# Nanobody variants against a Lautropia TfoX N-terminal domain

The nanobody covers a set of strands and adjoining loops on the TfoX N-terminal domain-containing protein from Lautropia, a surface that mixes hydrophobic side chains with polar groups and exposed backbone.

Target sequence: MLGRMAYDETLAQRIRERLAGIPSLREVKMFGGLSFMVDGHIVAFASRSGDMMVRCPPEDEERLLAEAGGTAQPARIGNRKQQQKTTGWITVRADALTEPVFDRWLDIALDYNQRP

Starting nanobody: QVQLQESGGGLVQAGGSLRLSCTTSGFTSSILVVSWFRQAPGEEREFVGAISLEIALTDYADSVKGRFTISRDNAKNTFYLQMNSLKTEDTAVYYCAAVRLTTAADLDRYDYAYWGQGTQVTVSS

Predicted starting complex, target first:
Amino acid sequence: MLGRMAYDETLAQRIRERLAGIPSLREVKMFGGLSFMVDGHIVAFASRSGDMMVRCPPEDEERLLAEAGGTAQPARIGNRKQQQKTTGWITVRADALTEPVFDRWLDIALDYNQRP
Amino acid sequence: QVQLQESGGGLVQAGGSLRLSCTTSGFTSSILVVSWFRQAPGEEREFVGAISLEIALTDYADSVKGRFTISRDNAKNTFYLQMNSLKTEDTAVYYCAAVRLTTAADLDRYDYAYWGQGTQVTVSS
Repeated sequence: MLGRMAYDETLAQRIRERLAGIPSLREVKMFGGLSFMVDGHIVAFASRSGDMMVRCPPEDEERLLAEAGGTAQPARIGNRKQQQKTTGWITVRADALTEPVFDRWLDIALDYNQRP
Repeated sequence: QVQLQESGGGLVQAGGSLRLSCTTSGFTSSILVVSWFRQAPGEEREFVGAISLEIALTDYADSVKGRFTISRDNAKNTFYLQMNSLKTEDTAVYYCAAVRLTTAADLDRYDYAYWGQGTQVTVSS
């Protein structure tokens, strides 16, 4: 079996360009994707599939998902027993990543990352 | 100081199950990933699986996929490796390890910087 492709490079380049100029930005390959870290925390993750995972305030997760109207879903993590627990991570579908949607979700993640 | 300690190893018959624990202390927000590795005598250390701390994504080596599961307890300081359908080739010393990315240019620490002492798993036929 041929090896699987790494993260979606087009998405990764979009995130890289949007976060350019942040001095603490670091990129870390993991789990077949590319994590973007600001100030030592992951704010966004470019997955293998082209979906974008982003950090959000856990207390806002349900509201943000409702406002997204199906373009985003809770990040799937752990086993099924933990799927109902809010994590503060959102997966935005690749087919929904228009420029305004992309920018909005990254703004949410960066704003949360700046909080004390 | 970051510390990891494995426990739960032992002797088990093929087809059986065993759960390993990795107890952690001193973790900071810069610890990204906790992983399990194994090493049989005379072999190179082999990746088994990993869990990201912030995102909780998991990934597994093909040789254990479907049989092994990594999880984290609610207190967030213990990680488990649940091993089911064990085979004699799973015999090895199992290690947990952690990756840290600091704010300094610690690119030379991109590899797993912290390791436990290991716990022996022996699978008999």

Residues are numbered sequentially along each chain, not by an antibody scheme. At the start, CDR2 meets target F31, H41, I42, F45, M53, I77 and W89, while CDR1 and CDR3 lie along target residues R26 to F31 and M37. All structures and effects on binding are computed rather than measured. Each variant makes one binder mutation in the reference, the best design up to that point, and is compared with it.

1. I55->W replaces a CDR2 isoleucine that rests against target I42, F45, M53 and W89. Binding under this mutation is predicted to be impaired. The variant cannot be placed reliably on the target, possibly because an indole is too large for this hydrophobic patch.

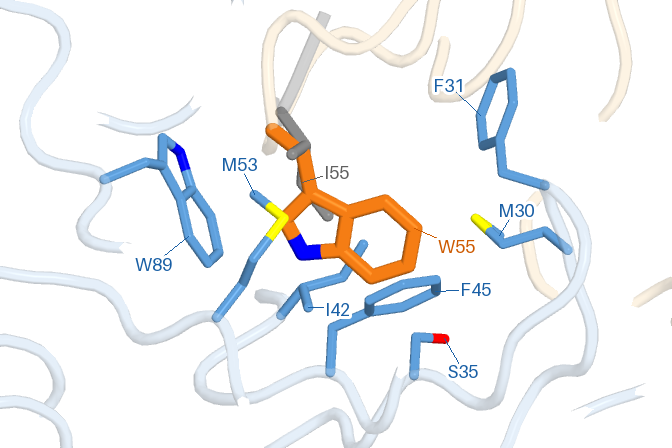
I55->W, with the old side chain in gray, the new one in orange, and target residues including I42, F45, M53 and W89 in blue. The close-ups each come from a single predicted structure, whose polar contacts are dashed; a bond that most other predictions lack is treated as absent in the text.

2. A56->H enlarges a CDR2 alanine that touches target I77. The variant is expected to bind about equally. Histidine still meets I77, but the binder shifts and its I55 loses contact with target M53, so the larger side chain seems to bring no net benefit. Alanine stays.

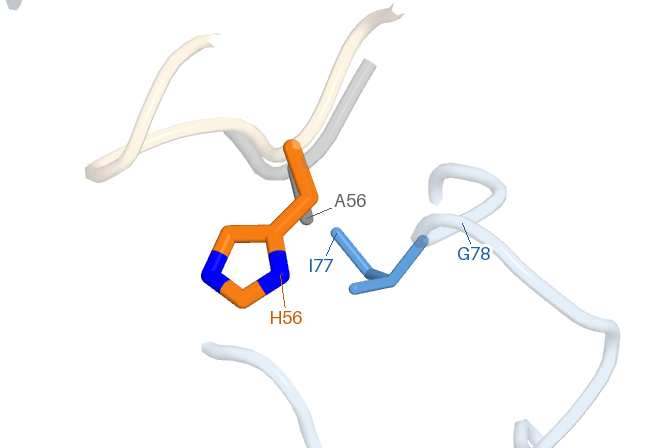
A56->H beside target I77 and G78.

3. E54->W removes a CDR2 glutamate that lies against target H41 and hydrogen-bonds to it, to the backbone of target I42 and, through its own backbone, to target W89. The variant shows reduced binding in the prediction. No dependable complex emerges, and tryptophan probably cannot replace the carboxylate as a hydrogen-bond acceptor.

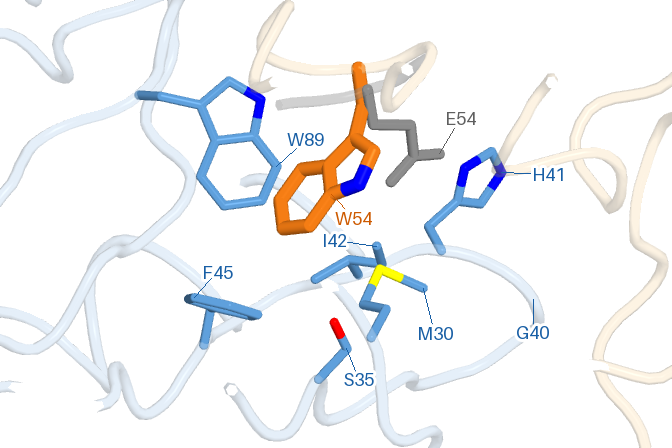
E54->W laid onto the earlier pose, near target H41, I42 and W89.

4. L107->V shortens a CDR3 residue that has no persistent contact with the target. With this mutation, the computed verdict for binding is improvement. Valine has no persistent contact either, so the contacts do not explain the gain. The variant becomes the reference.

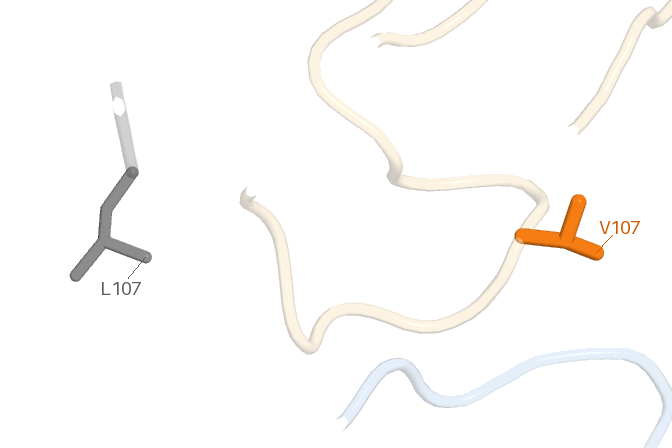
L107->V, with the old binder laid onto the new pose and no target residue close enough to draw.

5. T103->N exchanges one small polar residue for another at a CDR3 position that does not consistently reach the target. Predicted binding is preserved. Asparagine only grazes target K29, presumably too lightly to matter, and the reference keeps threonine.

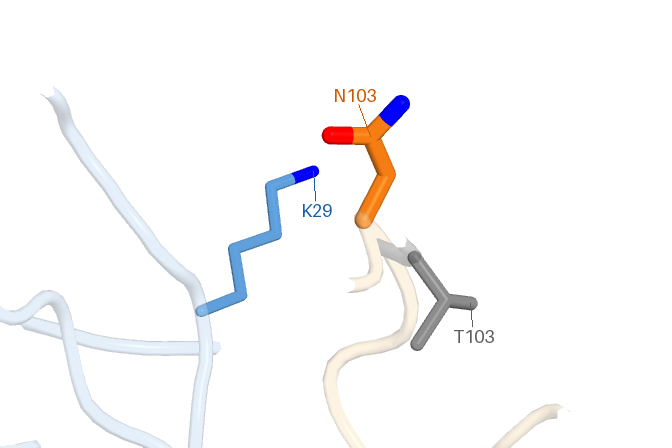
T103->N near target K29, with the old binder laid onto the new pose.

6. V33->L lengthens a CDR1 side chain in contact with F31, a loop residue of the target. The variant is modelled as binding worse. Leucine still touches F31, so no lost partner accounts for the result; the shorter valine may simply fit the ring better.

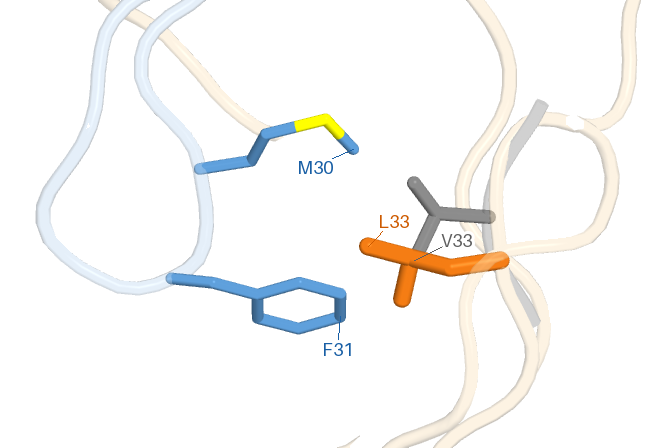
V33->L beside target M30 and F31.

7. A50->V adds branching to a CDR2 residue that also touches target F31. The variant shows reduced predicted binding. Its position on the target is uncertain. Binder V33, A50, S52, L57 and D59 together surround F31, and the added methyl groups may take space that the ring needs.

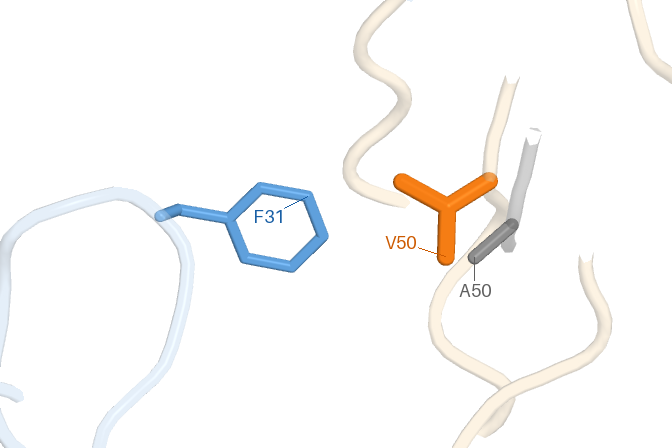
A50->V beside target F31.

8. S29->H puts a ring on a CDR1 position that brushes target H41. If it is introduced, the expected verdict for binding is no change. Histidine makes a similarly faint contact with target G40, which suggests a peripheral position that contributes little. Serine is retained.

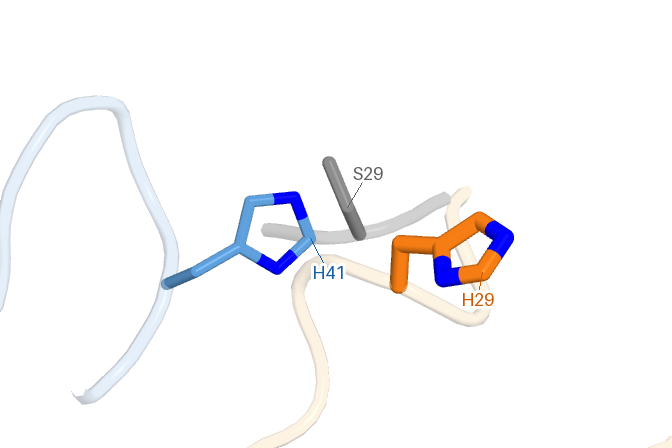
S29->H near target H41.

9. L57->D places a carboxylate where a CDR2 leucine lies against target F31 and F45. Binding is predicted to be severely impaired. No reliable binding arrangement is found. Aspartate likely gives up the nonpolar contact and also pays to shed water between the aromatic rings.

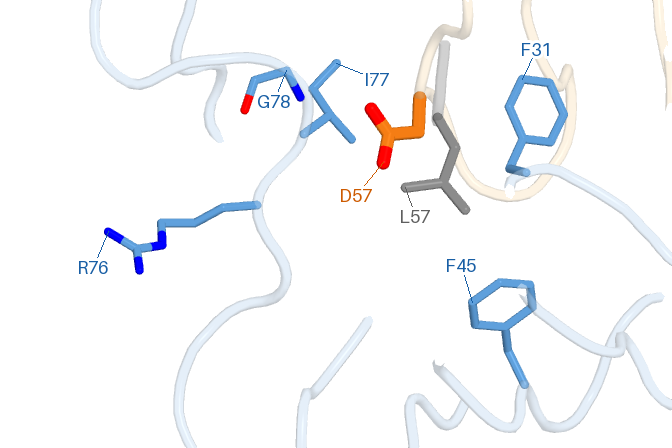
L57->D laid onto the earlier pose, near target F31, F45, R76 and I77.

10. L101->I moves the branch point of a CDR3 side chain that contacts target V28 and M37. The variant is predicted to bind about as well as the reference. Isoleucine holds neither contact consistently, implying that these hydrophobic contacts add little. The mutation is not carried forward.

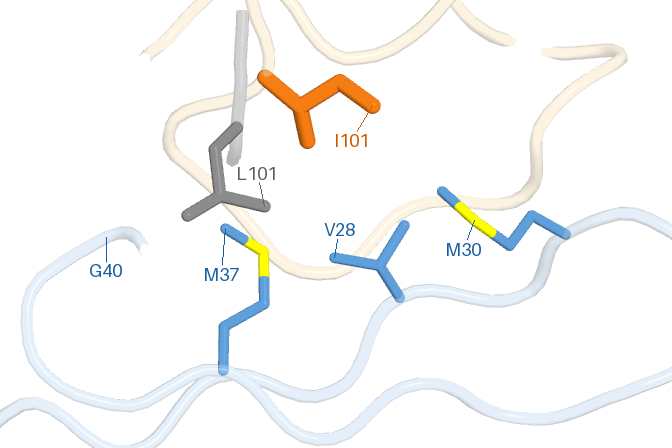
L101->I with target V28, M30, M37 and G40.

11. E54->Y substitutes a phenol for the CDR2 glutamate that hydrogen-bonds with target H41, I42 and W89. The variant shows greatly reduced binding in the computation. As with tryptophan, the complex cannot be modelled with confidence. Both results suggest a need for a slim hydrogen-bond acceptor, although they do not separate lost charge from added bulk.

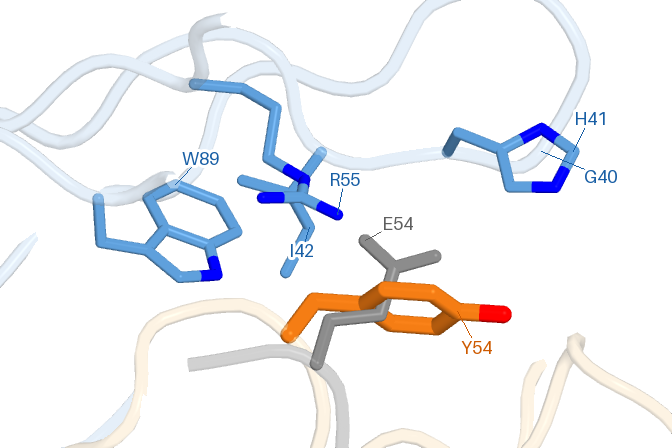
E54->Y with target G40, H41, I42, R55 and W89.

12. S52->W replaces a small CDR2 residue next to target F31 with the largest side chain. The predicted verdict for binding is impairment. The variant has no well-defined placement, plausibly because the indole crowds the space occupied by F31.

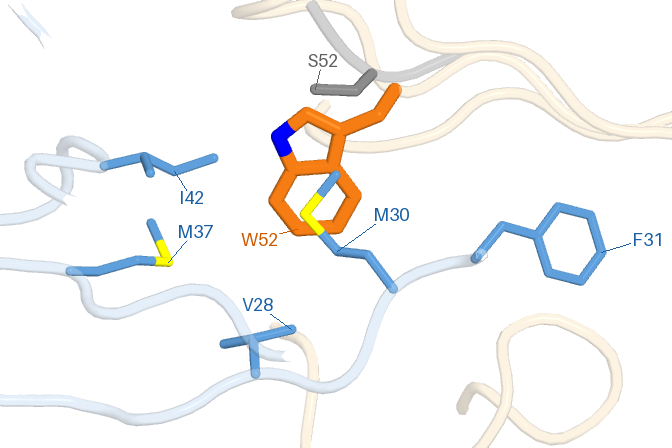
S52->W among target V28, M30, F31, M37 and I42.

13. S52->Y changes the same serine beside target F31, keeping a hydroxyl but mounting it on a ring. Modelled binding is strongly impaired. Again no trustworthy complex results. A hydroxyl alone is apparently insufficient, and both aromatic variants point to a limit on size.

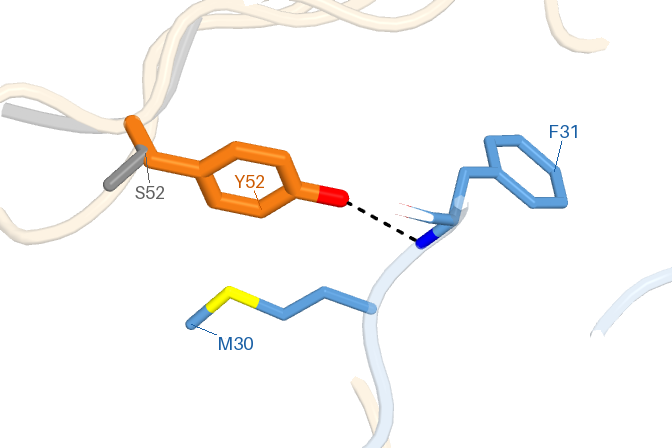
S52->Y beside target M30 and F31.

14. A56->P introduces a cyclic residue at the CDR2 alanine whose only target partner is I77. The variant is predicted to bind far better. The binder shifts, and proline nestles among target M53, A75, R76, I77, T87 and W89. Binder I51 also reaches I77, and binder D108 forms a salt bridge with target R4. Proline probably fills a shallow hollow while stiffening the loop; since histidine gave no gain here, shape seems to matter more than added volume. This variant becomes the reference.

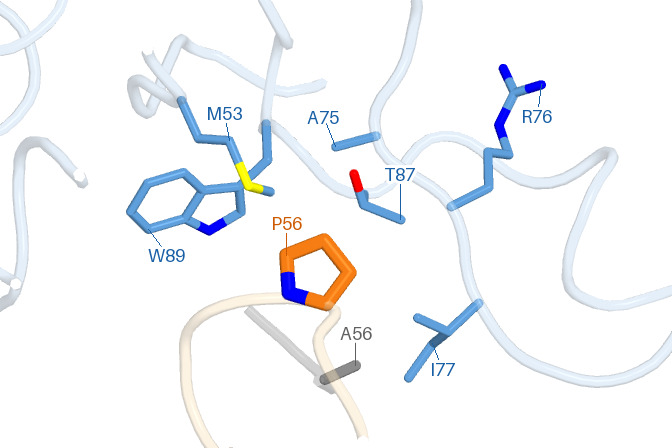
A56->P among target M53, A75, R76, I77, T87 and W89.

15. V107->D puts a charge on the CDR3 valine, which in the current reference touches target F31. The variant shows essentially unchanged predicted binding. Aspartate only skims target K29, and the salt bridge from binder D108 to target R4 disappears. Neither that bridge nor the valine's contact appears essential. The reference keeps valine.

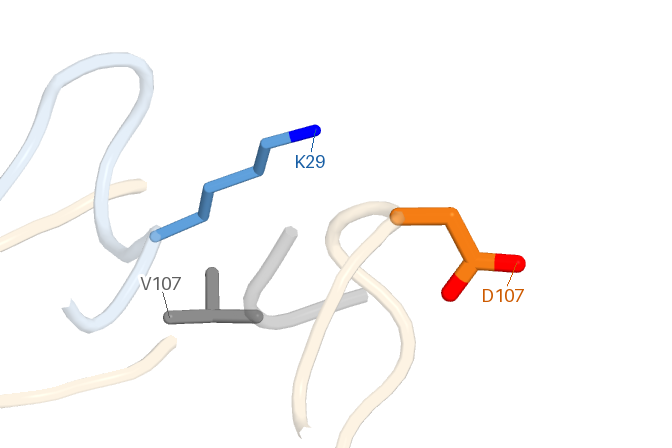
V107->D near target K29, with the old binder laid onto the new pose.

16. L101->K replaces the CDR3 leucine, by now only in light contact with target V28. With lysine introduced, the expected verdict for binding is improvement. Its backbone hydrogen-bonds to target R26, and its side chain to the backbone of target G40. Binder A104 gains a backbone hydrogen bond to R26 and a contact with V28, and binder L32 meets target I42, while the D108 bridge to target R4 is lost. A long, flexible donor may anchor CDR3 in a way that leucine and isoleucine cannot. The mutation is carried forward.

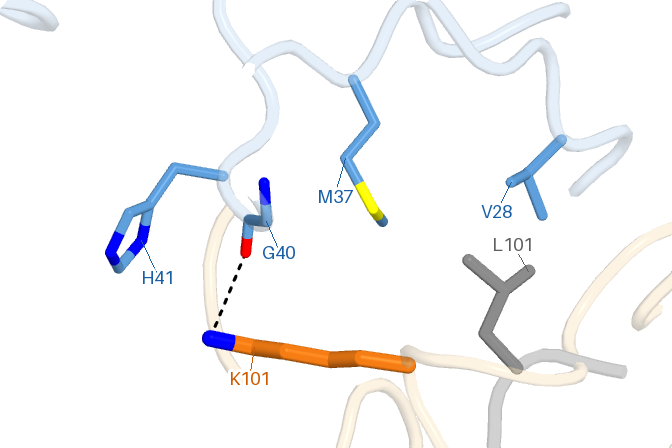
L101->K with target V28, M37, G40 and H41.

17. A105->R adds a long cationic side chain to a CDR3 residue whose backbone hydrogen-bonds with that of target K29. Binding is computed to be preserved. The same bond persists, and the position is probably tolerant because it interacts through its main chain. Alanine is kept.

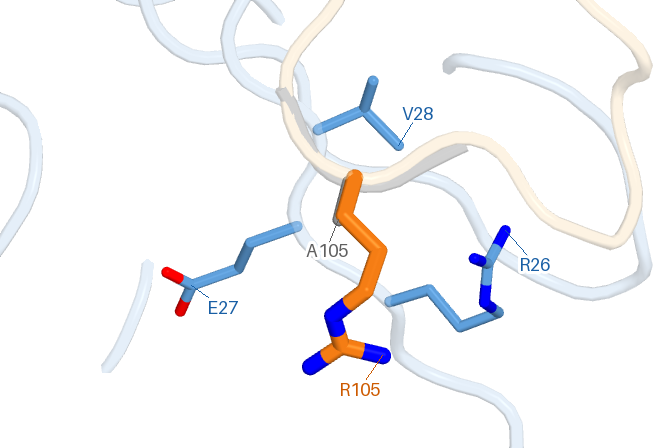
A105->R near target R26, E27 and V28.

The best design overall is variant 16, which combines L107->V, A56->P and L101->K. It is predicted to bind far better than the starting nanobody, and its interface is modelled with confidence.

Final nanobody: QVQLQESGGGLVQAGGSLRLSCTTSGFTSSILVVSWFRQAPGEEREFVGAISLEIPLTDYADSVKGRFTISRDNAKNTFYLQMNSLKTEDTAVYYCAAVRKTTAADVDRYDYAYWGQGTQVTVSS

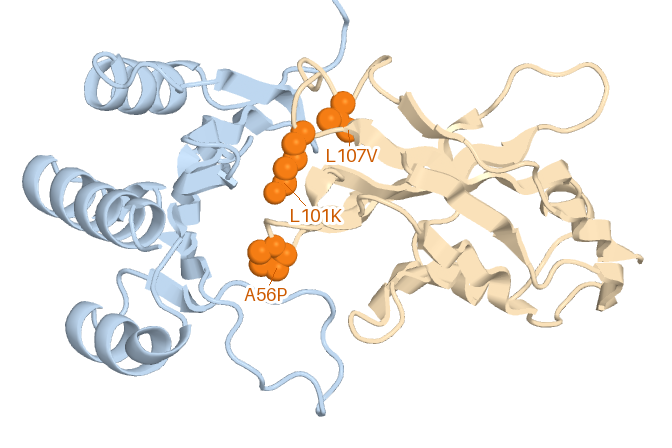
The final complex, with the target in pale blue, the binder in pale orange, and the side chains that differ from the start as orange spheres.

For this target, the predictions favor an interface carried by CDR2 and a close fit around target F31. That ring is best served by compact binder residues at V33, A50 and S52 and by a hydrophobic L57. On the neighbouring surface, they favor glutamate at binder position 54 for hydrogen bonds to target H41 and the I42 backbone, a medium aliphatic residue at 55 against target I42, F45, M53 and W89, and proline at 56 between target I77 and W89.

In CDR3, the predictions favor lysine at 101, reaching the backbone of target G40, within a loop that hydrogen-bonds through its own backbone to target R26 and K29. Valine is preferred to leucine at 107, though aspartate does about as well as valine, and binder positions 29, 103 and 105 tolerate the substitutions tried. The changes to avoid, on these predictions, are extra bulk around target F31, large aromatic residues at binder positions 54 and 55, and a negative charge at 57.